The binder covers a surface of the bacterial protein PhnA made of an exposed β-strand and a neighboring loop, where hydrophobic side chains lie among charged ones. It is a 126-residue nanobody, and in the starting design it meets this surface mainly through its third complementarity-determining region, CDR3.

Target sequence: MNKEPKCPKCGMENTYFDSSTDLYVCPDCSHEFSTEAADDEAEDKTPRDSNGTELLTGDSVTLIKDLKVRGSSIVLKRGTKVKSIRLTEDHEEVDCKIDGTSFVLKTCFLKK

Starting binder sequence: EVQLVESGGGVVQPGGSLRLSCAASGFTLSDYGMYWYRQAAGIERELIASIFSDGSIHYVKSVKGRFTISRDNSENTMYLQMNSLRAEDTGLYYCAKGRRPNSLYVDFEADEYAYWGQGTLVTVSS

Co-folded model of the target and the binder:
């Protein structure tokens, strides 16, 4: 499984391979580098609750603290039960509905 | 390519009005939650208004009743009508595109969920 390497100098993720030099190039800082010595271990993309328990679409969870919804007066109370979550492309977030309103929750604030 | 271009900023007297525009390209504006933020000098960006795909609208307390968010889907453009402007409304105003059509982001920082425009400056001075 091949992955685009992050620039080791600035962390930019849009590096490209220059076949004339056999090096990756960061377009932001012009850093050139090789990935031959890099430890390219796969990122852990498993969505997990605050205790490290794996989350699955359809799981029930509870909130571990009061959480404020920015741009509104809504506060989701500690202990609120979310009956069914939906996993997203981002392993740190889940989609859900609470009382007909759709929310995006961070997985680190959930307990399965 | 997602692009957001804000316009309509300027200098206005206290009590005056301005209408800001956010022209979107690279996506259909009505498919996403869209936001207005503002930033005074030396202060973090503040979310001030939201409009979602289903037409629902949210305002923060400091602007509710004075500002009106809207959109024109045929022009792919979002607007912020600002009335009864005050000196404390001075700042750089940004529009932003969310990643979800109708979801509210719970305990997220402003820069965690949005694409940003370049901003348009509003100055309220006598």
């Amino acid at each position: 499984m091949n992955k685009e390497p992050k620039c080791p100098k600035c962390g930019m993720e849009n590096t490209y391979f220059d076949s004339s030099t056999d090096l990756y190039v960061c377009p932001d800082c012009s850093h050139e580098f090789s990935t031959e010595a890099a430890d390219d271990e796969a990122e852990d993309k498993t969505p997990r609750d605050s205790n490290g328990t794996e989350l699955l679409t359809g799981d029930s969870v509870t909130l571990i603290k009061d959480l404020k919804v920015r741009g509104s007066s809504i506060v989701l109370k500690r202990g609120t039960k979310v009956k069914s979550i939906r996993l997203t492309e981002d392993h740190e977030e889940v989609d859900c509905k609470i009382d007909g309103t759709s929310f995006v929750l961070k997985t680190c604030f959930l307990k399965k | 390519e997602v692009q957001l271009v804000e316009s309509g900023g300027g200098v206005v007297q206290p009590g005056g009005s301005l209408r800001l525009s956010c022209a979107a390209s690279g996506f259909t504006l009505s498919d996403y939650g869209m936001y207005w933020y503002r930033q005074a000098a030396g202060i973090e960006r503040e979310l001030i208004a939201s409009i979602f795909s289903d037409g629902s609208i949210h305002y923060v307390k400091s602007v509710k009743g004075r500002f009106t968010i809207s959109r024109d889907n045929s022009e792919n453009t979002m607007y912020l009508q600002m009335n009864s402007l005050r000196a404390e409304d001075t700042g750089l105003y940004y529009c932003a595109k969310g990643r979800r059509p109708n979801s509210l982001y719970v305990d997220f920082e402003a820069d965690e969920y949005a694409y940003w425009g370049q901003g348009t400056l509003v100055t309220v001075s006598s």

Residues are numbered sequentially along each chain, not by an antibody scheme. All structures and effects on binding here are computed estimates, not measurements. Each variant is compared with the parent sequence, the best design up to that point.

The first replacement is S to R at position 103, a CDR3 serine that rests against target S102 and F103. The predicted grip on the target is thereby loosened, and the serine stays. No reliable bound arrangement emerges, so the contacts offer no explanation.

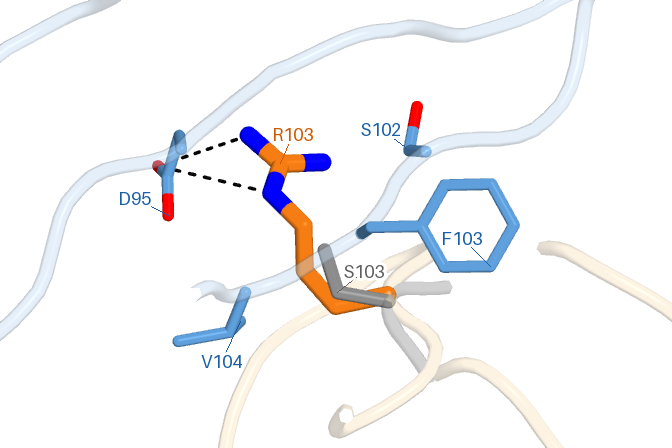
S to R at position 103, with the old side chain gray, the new one orange, and target D95, S102, F103 and V104 blue. The close-ups each come from a single predicted structure, whose polar contacts are dashed; only those that persist from model to model count as bonds in the text.

In CDR3, D107 touches target L67 and F109 and forms backbone hydrogen bonds with target K68 and K106. Change D to S at position 107 and the nanobody ends up a weaker predicted binder. Its placement is uncertain, but the aspartate's charge or reach may matter.

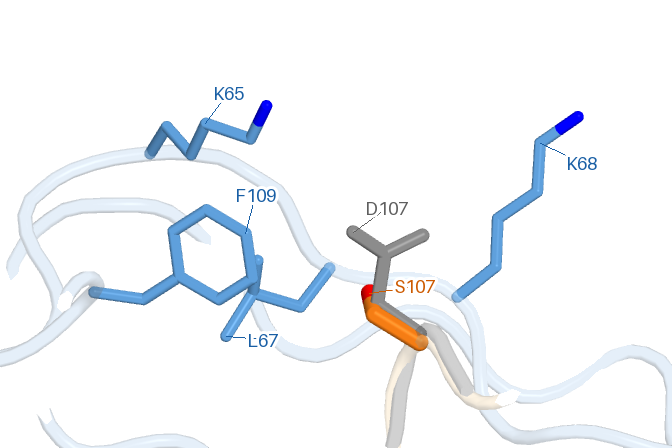
D to S at position 107, beside target K65, L67, K68 and F109.

L to R at position 104 replaces a CDR3 leucine that lies against target V69 and F103 and pairs its backbone with target S102 and V104. This yields a tighter binder in the model, which becomes the parent sequence. Arginine keeps those contacts and adds target T101, probably because its long hydrocarbon stem can stand in for leucine while reaching farther. Elsewhere, binder S50 and F52 engage target G71, while binder S103 loses its packing.

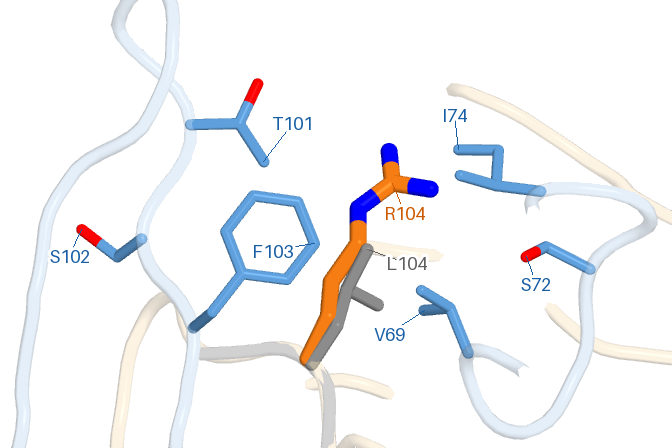
L to R at position 104, beside target V69, T101, S102 and F103.

D to Y at position 107 puts an aromatic ring in place of the aspartate next to target L67, K68 and F109. The computed grip is greatly loosened. The variant cannot be placed with confidence; added bulk and lost charge are both possible causes.

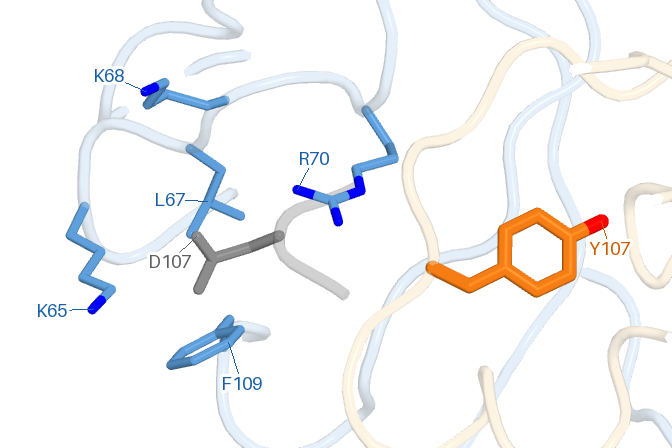
D to Y at position 107, laid onto the parent's pose beside target K65, L67, K68, R70 and F109.

Y105 in CDR3 leans on target V104 and shares a backbone hydrogen bond with target R70. Change Y to H at position 105 and the binder ends up weaker by prediction. The backbone bond survives and binder Y35 gains contacts with target R70 and G71, but histidine loses target V104. The smaller, more polar ring presumably covers that valine less well.

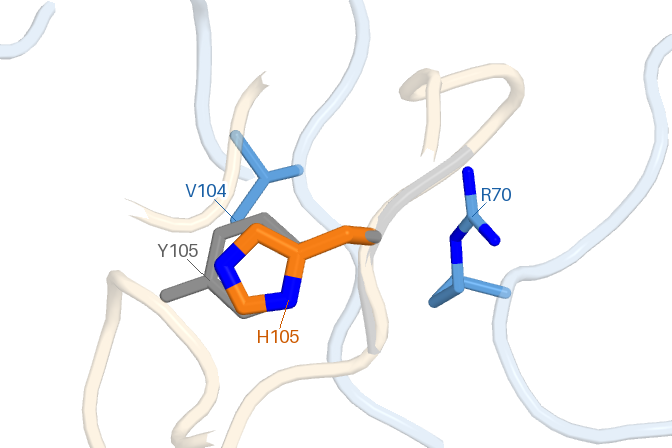
Y to H at position 105, beside target R70 and V104.

V to Q at position 106 replaces a CDR3 valine that nestles among target L67, L76, F103, V104 and L105, bonding to the backbone of target V104. This yields a far looser predicted binder, with no dependable bound structure. A polar amide probably suits this hydrophobic patch poorly, since it would shed water with few hydrogen-bond partners to compensate.

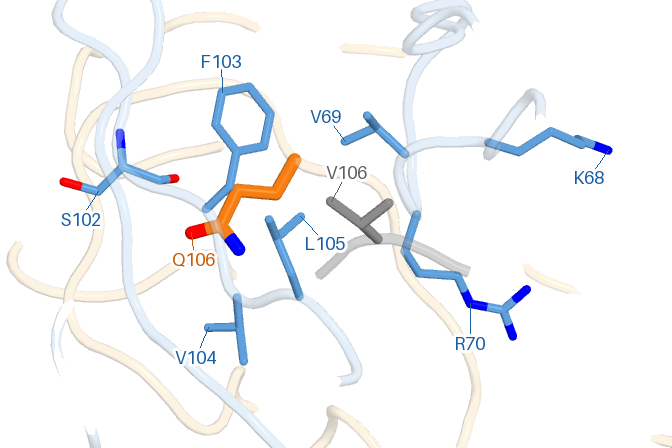
V to Q at position 106, laid onto the parent's pose beside target V69, F103, V104 and L105.

A to L at position 114 enlarges a CDR3 residue that has no lasting contact with the target. The modelled grip is tightened, and L114 joins R104 in the parent sequence. Leucine makes no lasting contact either, so its effect is presumably indirect, perhaps through the shape of CDR3. Binder Y35 now touches target G71, and binder D107 gains a salt bridge with target K65 while losing its backbone bond to target K106.

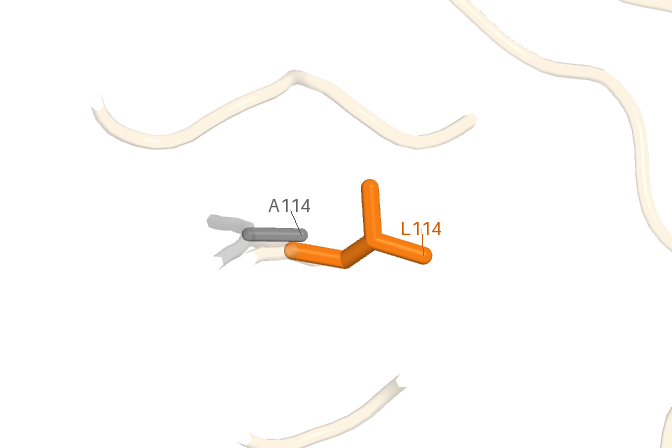
A to L at position 114, with no target residue near enough to draw.

Binder V106 fills the patch formed by target L67, L76, F103 and L105 and pairs with the backbone of target V104. Change V to P at position 106 and the variant is predicted to bind much like the parent sequence, which is retained. Proline has no amide hydrogen to donate and loses the backbone bond, but it keeps the hydrophobic contacts and adds target V69. Set beside glutamine, it suggests that nonpolar character is the main requirement here.

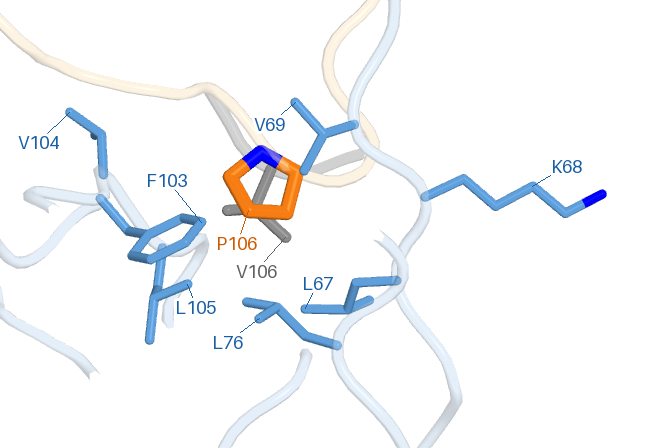
V to P at position 106, beside target L67, V69, L76, F103, V104 and L105.

F to Y at position 52 adds a hydroxyl to a CDR2 ring lying against target G71. This yields a much looser binder in the prediction. Tyrosine keeps the contact and even adds hydrogen bonds to the backbone of target R70 and G71, so the contacts do not explain the loss. Extra hydrogen bonds need not mean a better design.

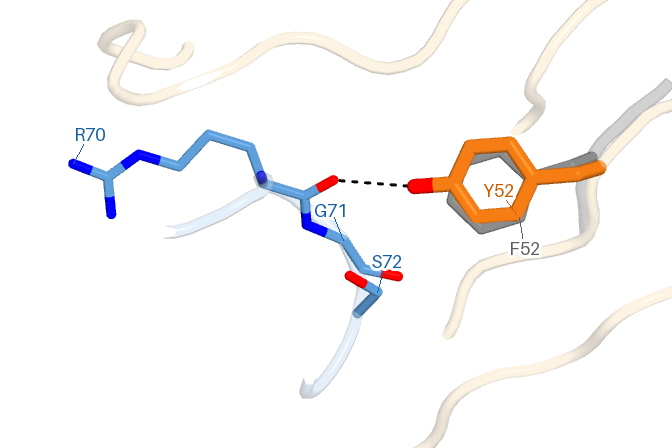
F to Y at position 52, beside target R70, G71 and S72.

N to S at position 102 shortens a CDR3 residue that only grazes target S102. The expected grip stays about as it was, and the parent sequence keeps its asparagine. Serine grazes the same residue, suggesting that neither side chain contributes much.

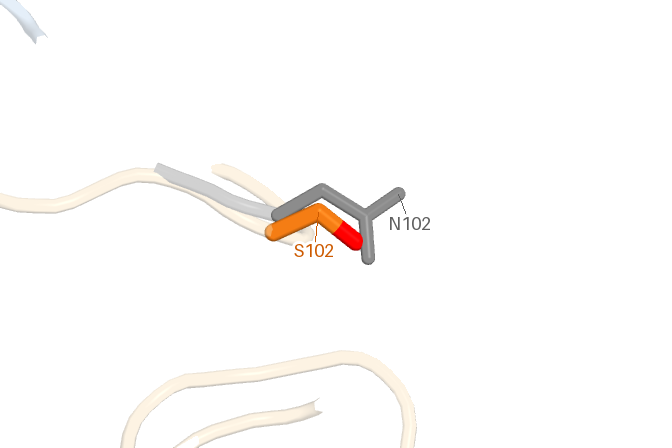
N to S at position 102, with no target residue near enough to draw.

S50 in CDR2 sits against target G71 and hydrogen-bonds to its backbone. Change S to D at position 50 and the nanobody ends up a far weaker predicted binder. Aspartate scarcely meets that glycine, and binder Y35 and F52 lose it too, although binder H58 gains a bond to it. A carboxylate cannot donate a hydrogen bond as a hydroxyl can, and its charge may unsettle this snug site.

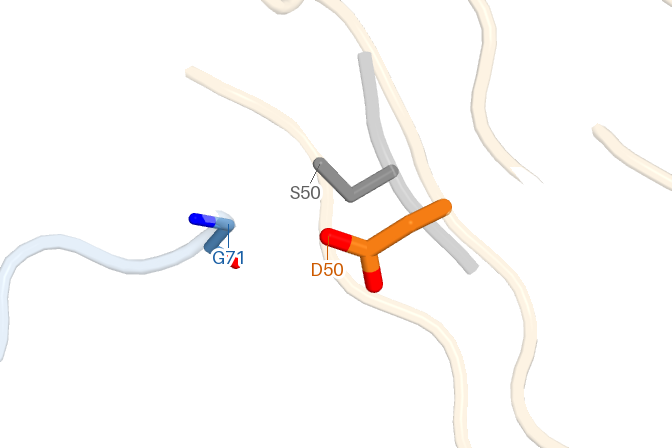
S to D at position 50, beside target G71.

F to P at position 108 replaces a CDR3 residue that lies across target E93, V104 and K106 and bonds through its backbone to target R70. This yields a far looser modelled binder. Proline merely brushes target R70, and binder V106 loses target L76. Removing both the aromatic ring and the backbone amide hydrogen is the likely cause.

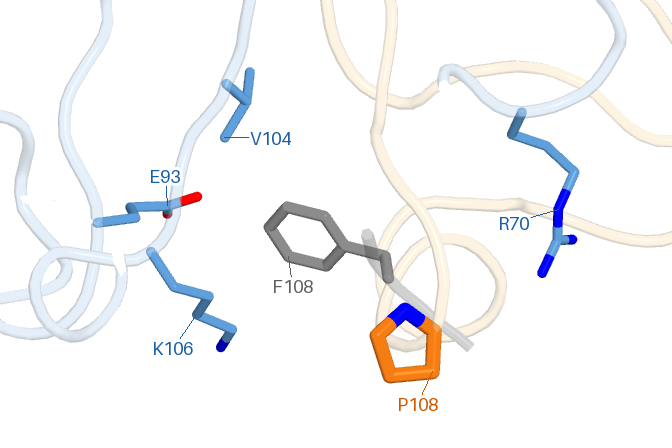
F to P at position 108, beside target R70, E93, V104 and K106.

Y to L at position 113 replaces a CDR3 tyrosine that rests on target R70. The predicted grip is sharply loosened, and no trustworthy complex results. Flat aromatic rings pair well with arginine's guanidinium group, an interaction that leucine presumably cannot replace.

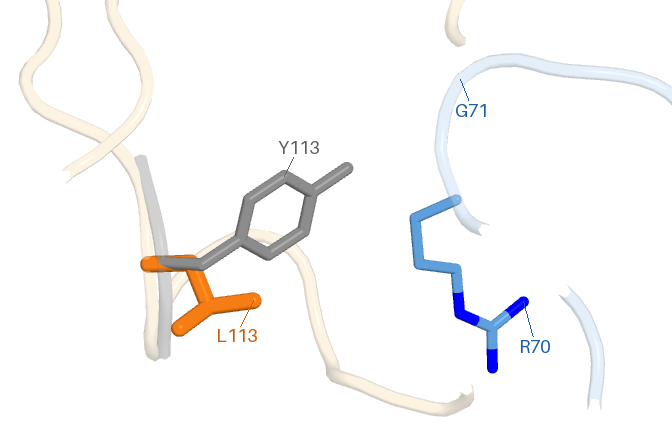
Y to L at position 113, laid onto the parent's pose beside target R70 and G71.

Change F to E at position 108, where the ring spans target E93, V104 and K106, and the binder ends up weaker in the model. Glutamate lies against target L67 and F109 instead, while binder V106 loses target L76 and F103. As with proline, the result suggests that phenylalanine both covers its own site and helps seat binder V106.

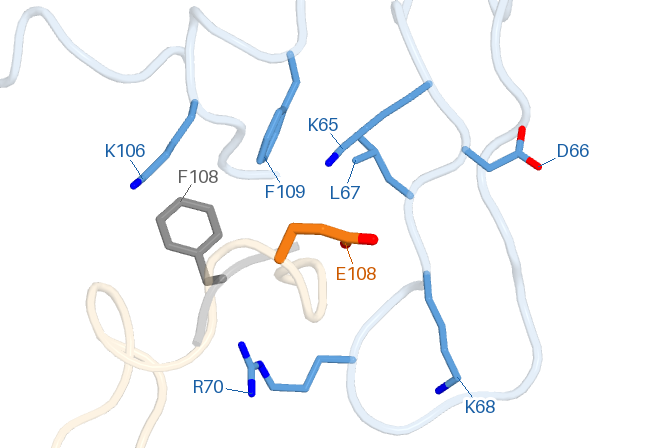
F to E at position 108, beside target K65, L67, R70, K106 and F109.

H to Q at position 58 replaces a CDR2 histidine lying along target G71, S72 and S73. This yields a much looser predicted binder. Glutamine retains only target S72, probably because a flexible side chain covers the loop less well than a flat ring.

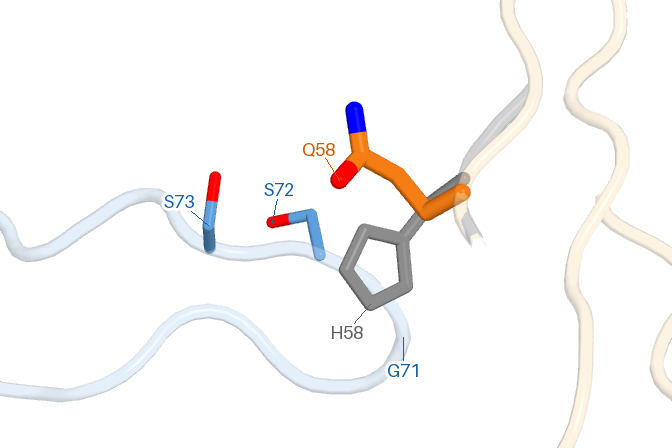
H to Q at position 58, beside target G71, S72 and S73.

D to R at position 107 reverses the charge of a residue that now forms salt bridges with target K65 and R70, alongside its contacts with target L67, K68 and F109. The computed grip is greatly loosened. The bound arrangement is uncertain, but repulsion from those two positive partners is plausible.

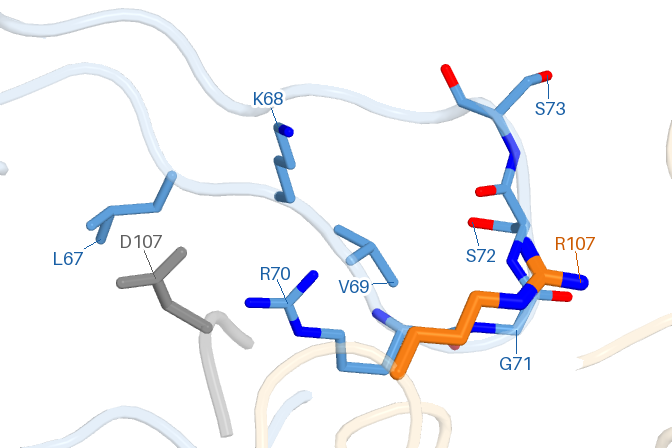
D to R at position 107, laid onto the parent's pose beside target L67, K68, V69 and R70.

Change D to Q at position 107, offering a neutral amide where aspartate bridges target K65 and R70, and the binder ends up far weaker by prediction. Again there is no convincing complex. Serine, tyrosine, arginine and glutamine differ widely in size but all lack negative charge, which is their likeliest shared shortcoming.

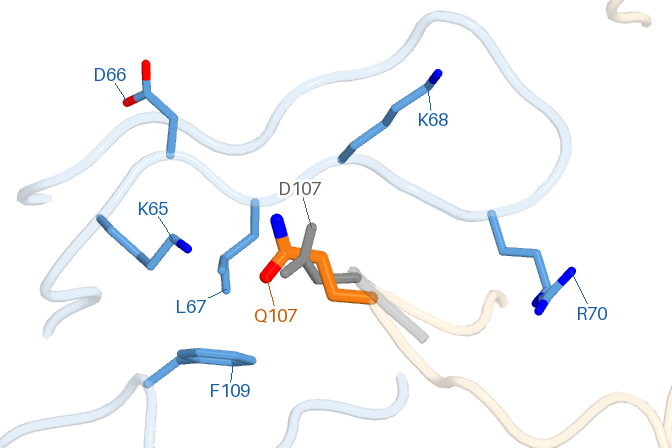
D to Q at position 107, beside target K65, L67, K68, R70 and F109.

R to L at position 104 restores the starting residue where arginine touches target V69, T101 and F103. With binder L114 present, this yields a far looser predicted binder. Leucine keeps the backbone pairing but loses target T101, and binder Y35 and S50 let go of target G71. This largely mirrors the earlier replacement and suggests that arginine helps seat the nanobody on the target loop.

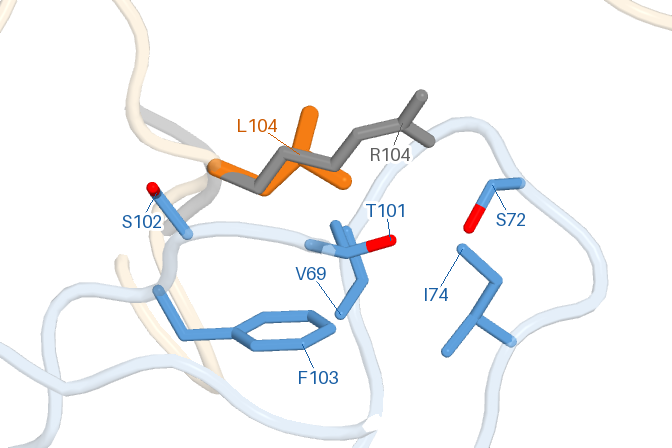
R to L at position 104, beside target V69, T101, S102 and F103.

S to R at position 103 is now made in the parent sequence carrying R104 and L114, where the serine only skims target S102 and V104. The predicted grip is greatly tightened, and the variant becomes the parent sequence. Binder R103 forms a salt bridge with target D95 and rests on target V104, apparently outweighing binder R104's loss of target V69 and T101. The same replacement is unfavorable in the starting design, so its value depends on one or both of the intervening changes.

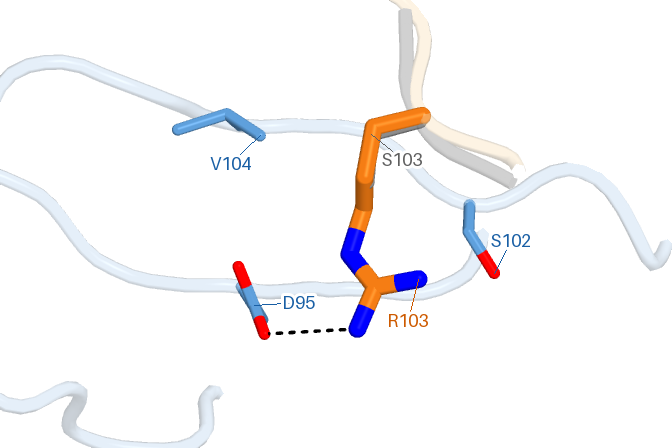
S to R at position 103, beside target D95, S102 and V104.

The best design overall combines S to R at position 103, L to R at position 104 and A to L at position 114. It is predicted to bind far better than the starting design, and its interface is modelled with confidence.

Final binder sequence: EVQLVESGGGVVQPGGSLRLSCAASGFTLSDYGMYWYRQAAGIERELIASIFSDGSIHYVKSVKGRFTISRDNSENTMYLQMNSLRAEDTGLYYCAKGRRPNRRYVDFEADEYLYWGQGTLVTVSS

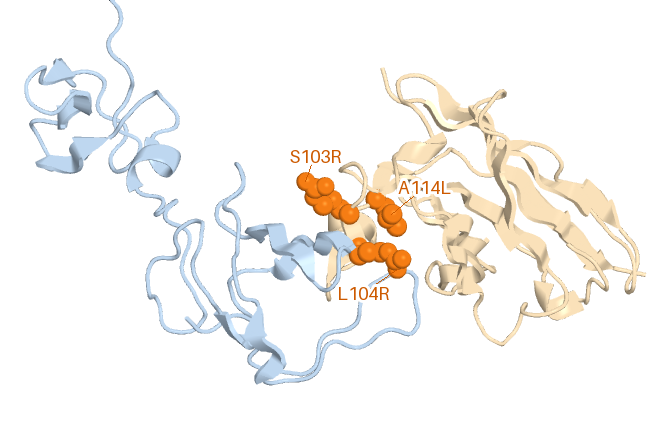
The whole final complex, with the target pale blue, the binder pale orange, and side chains that differ from the start as orange spheres.

The predictions favor a CDR3 that pairs its backbone with both the target strand at S102 and V104 and the target loop at K68 and R70. Along the binder, they favor arginine at 104 and, with that residue and leucine at 114 in place, another arginine at 103 to meet target D95. Position 106 calls for a compact nonpolar residue, valine or proline, and position 107 for aspartate facing target K65 and R70. Large aromatic side chains are preferred at 105, 108 and 113, while 102 accepts asparagine or serine.

Around target G71, the predictions favor keeping binder S50, F52 and H58, where even one added hydroxyl can be costly. They disfavor an acid at binder position 50, a polar amide at 106, loss of the negative charge at 107, and removal of the rings that cover the target's strand and loop.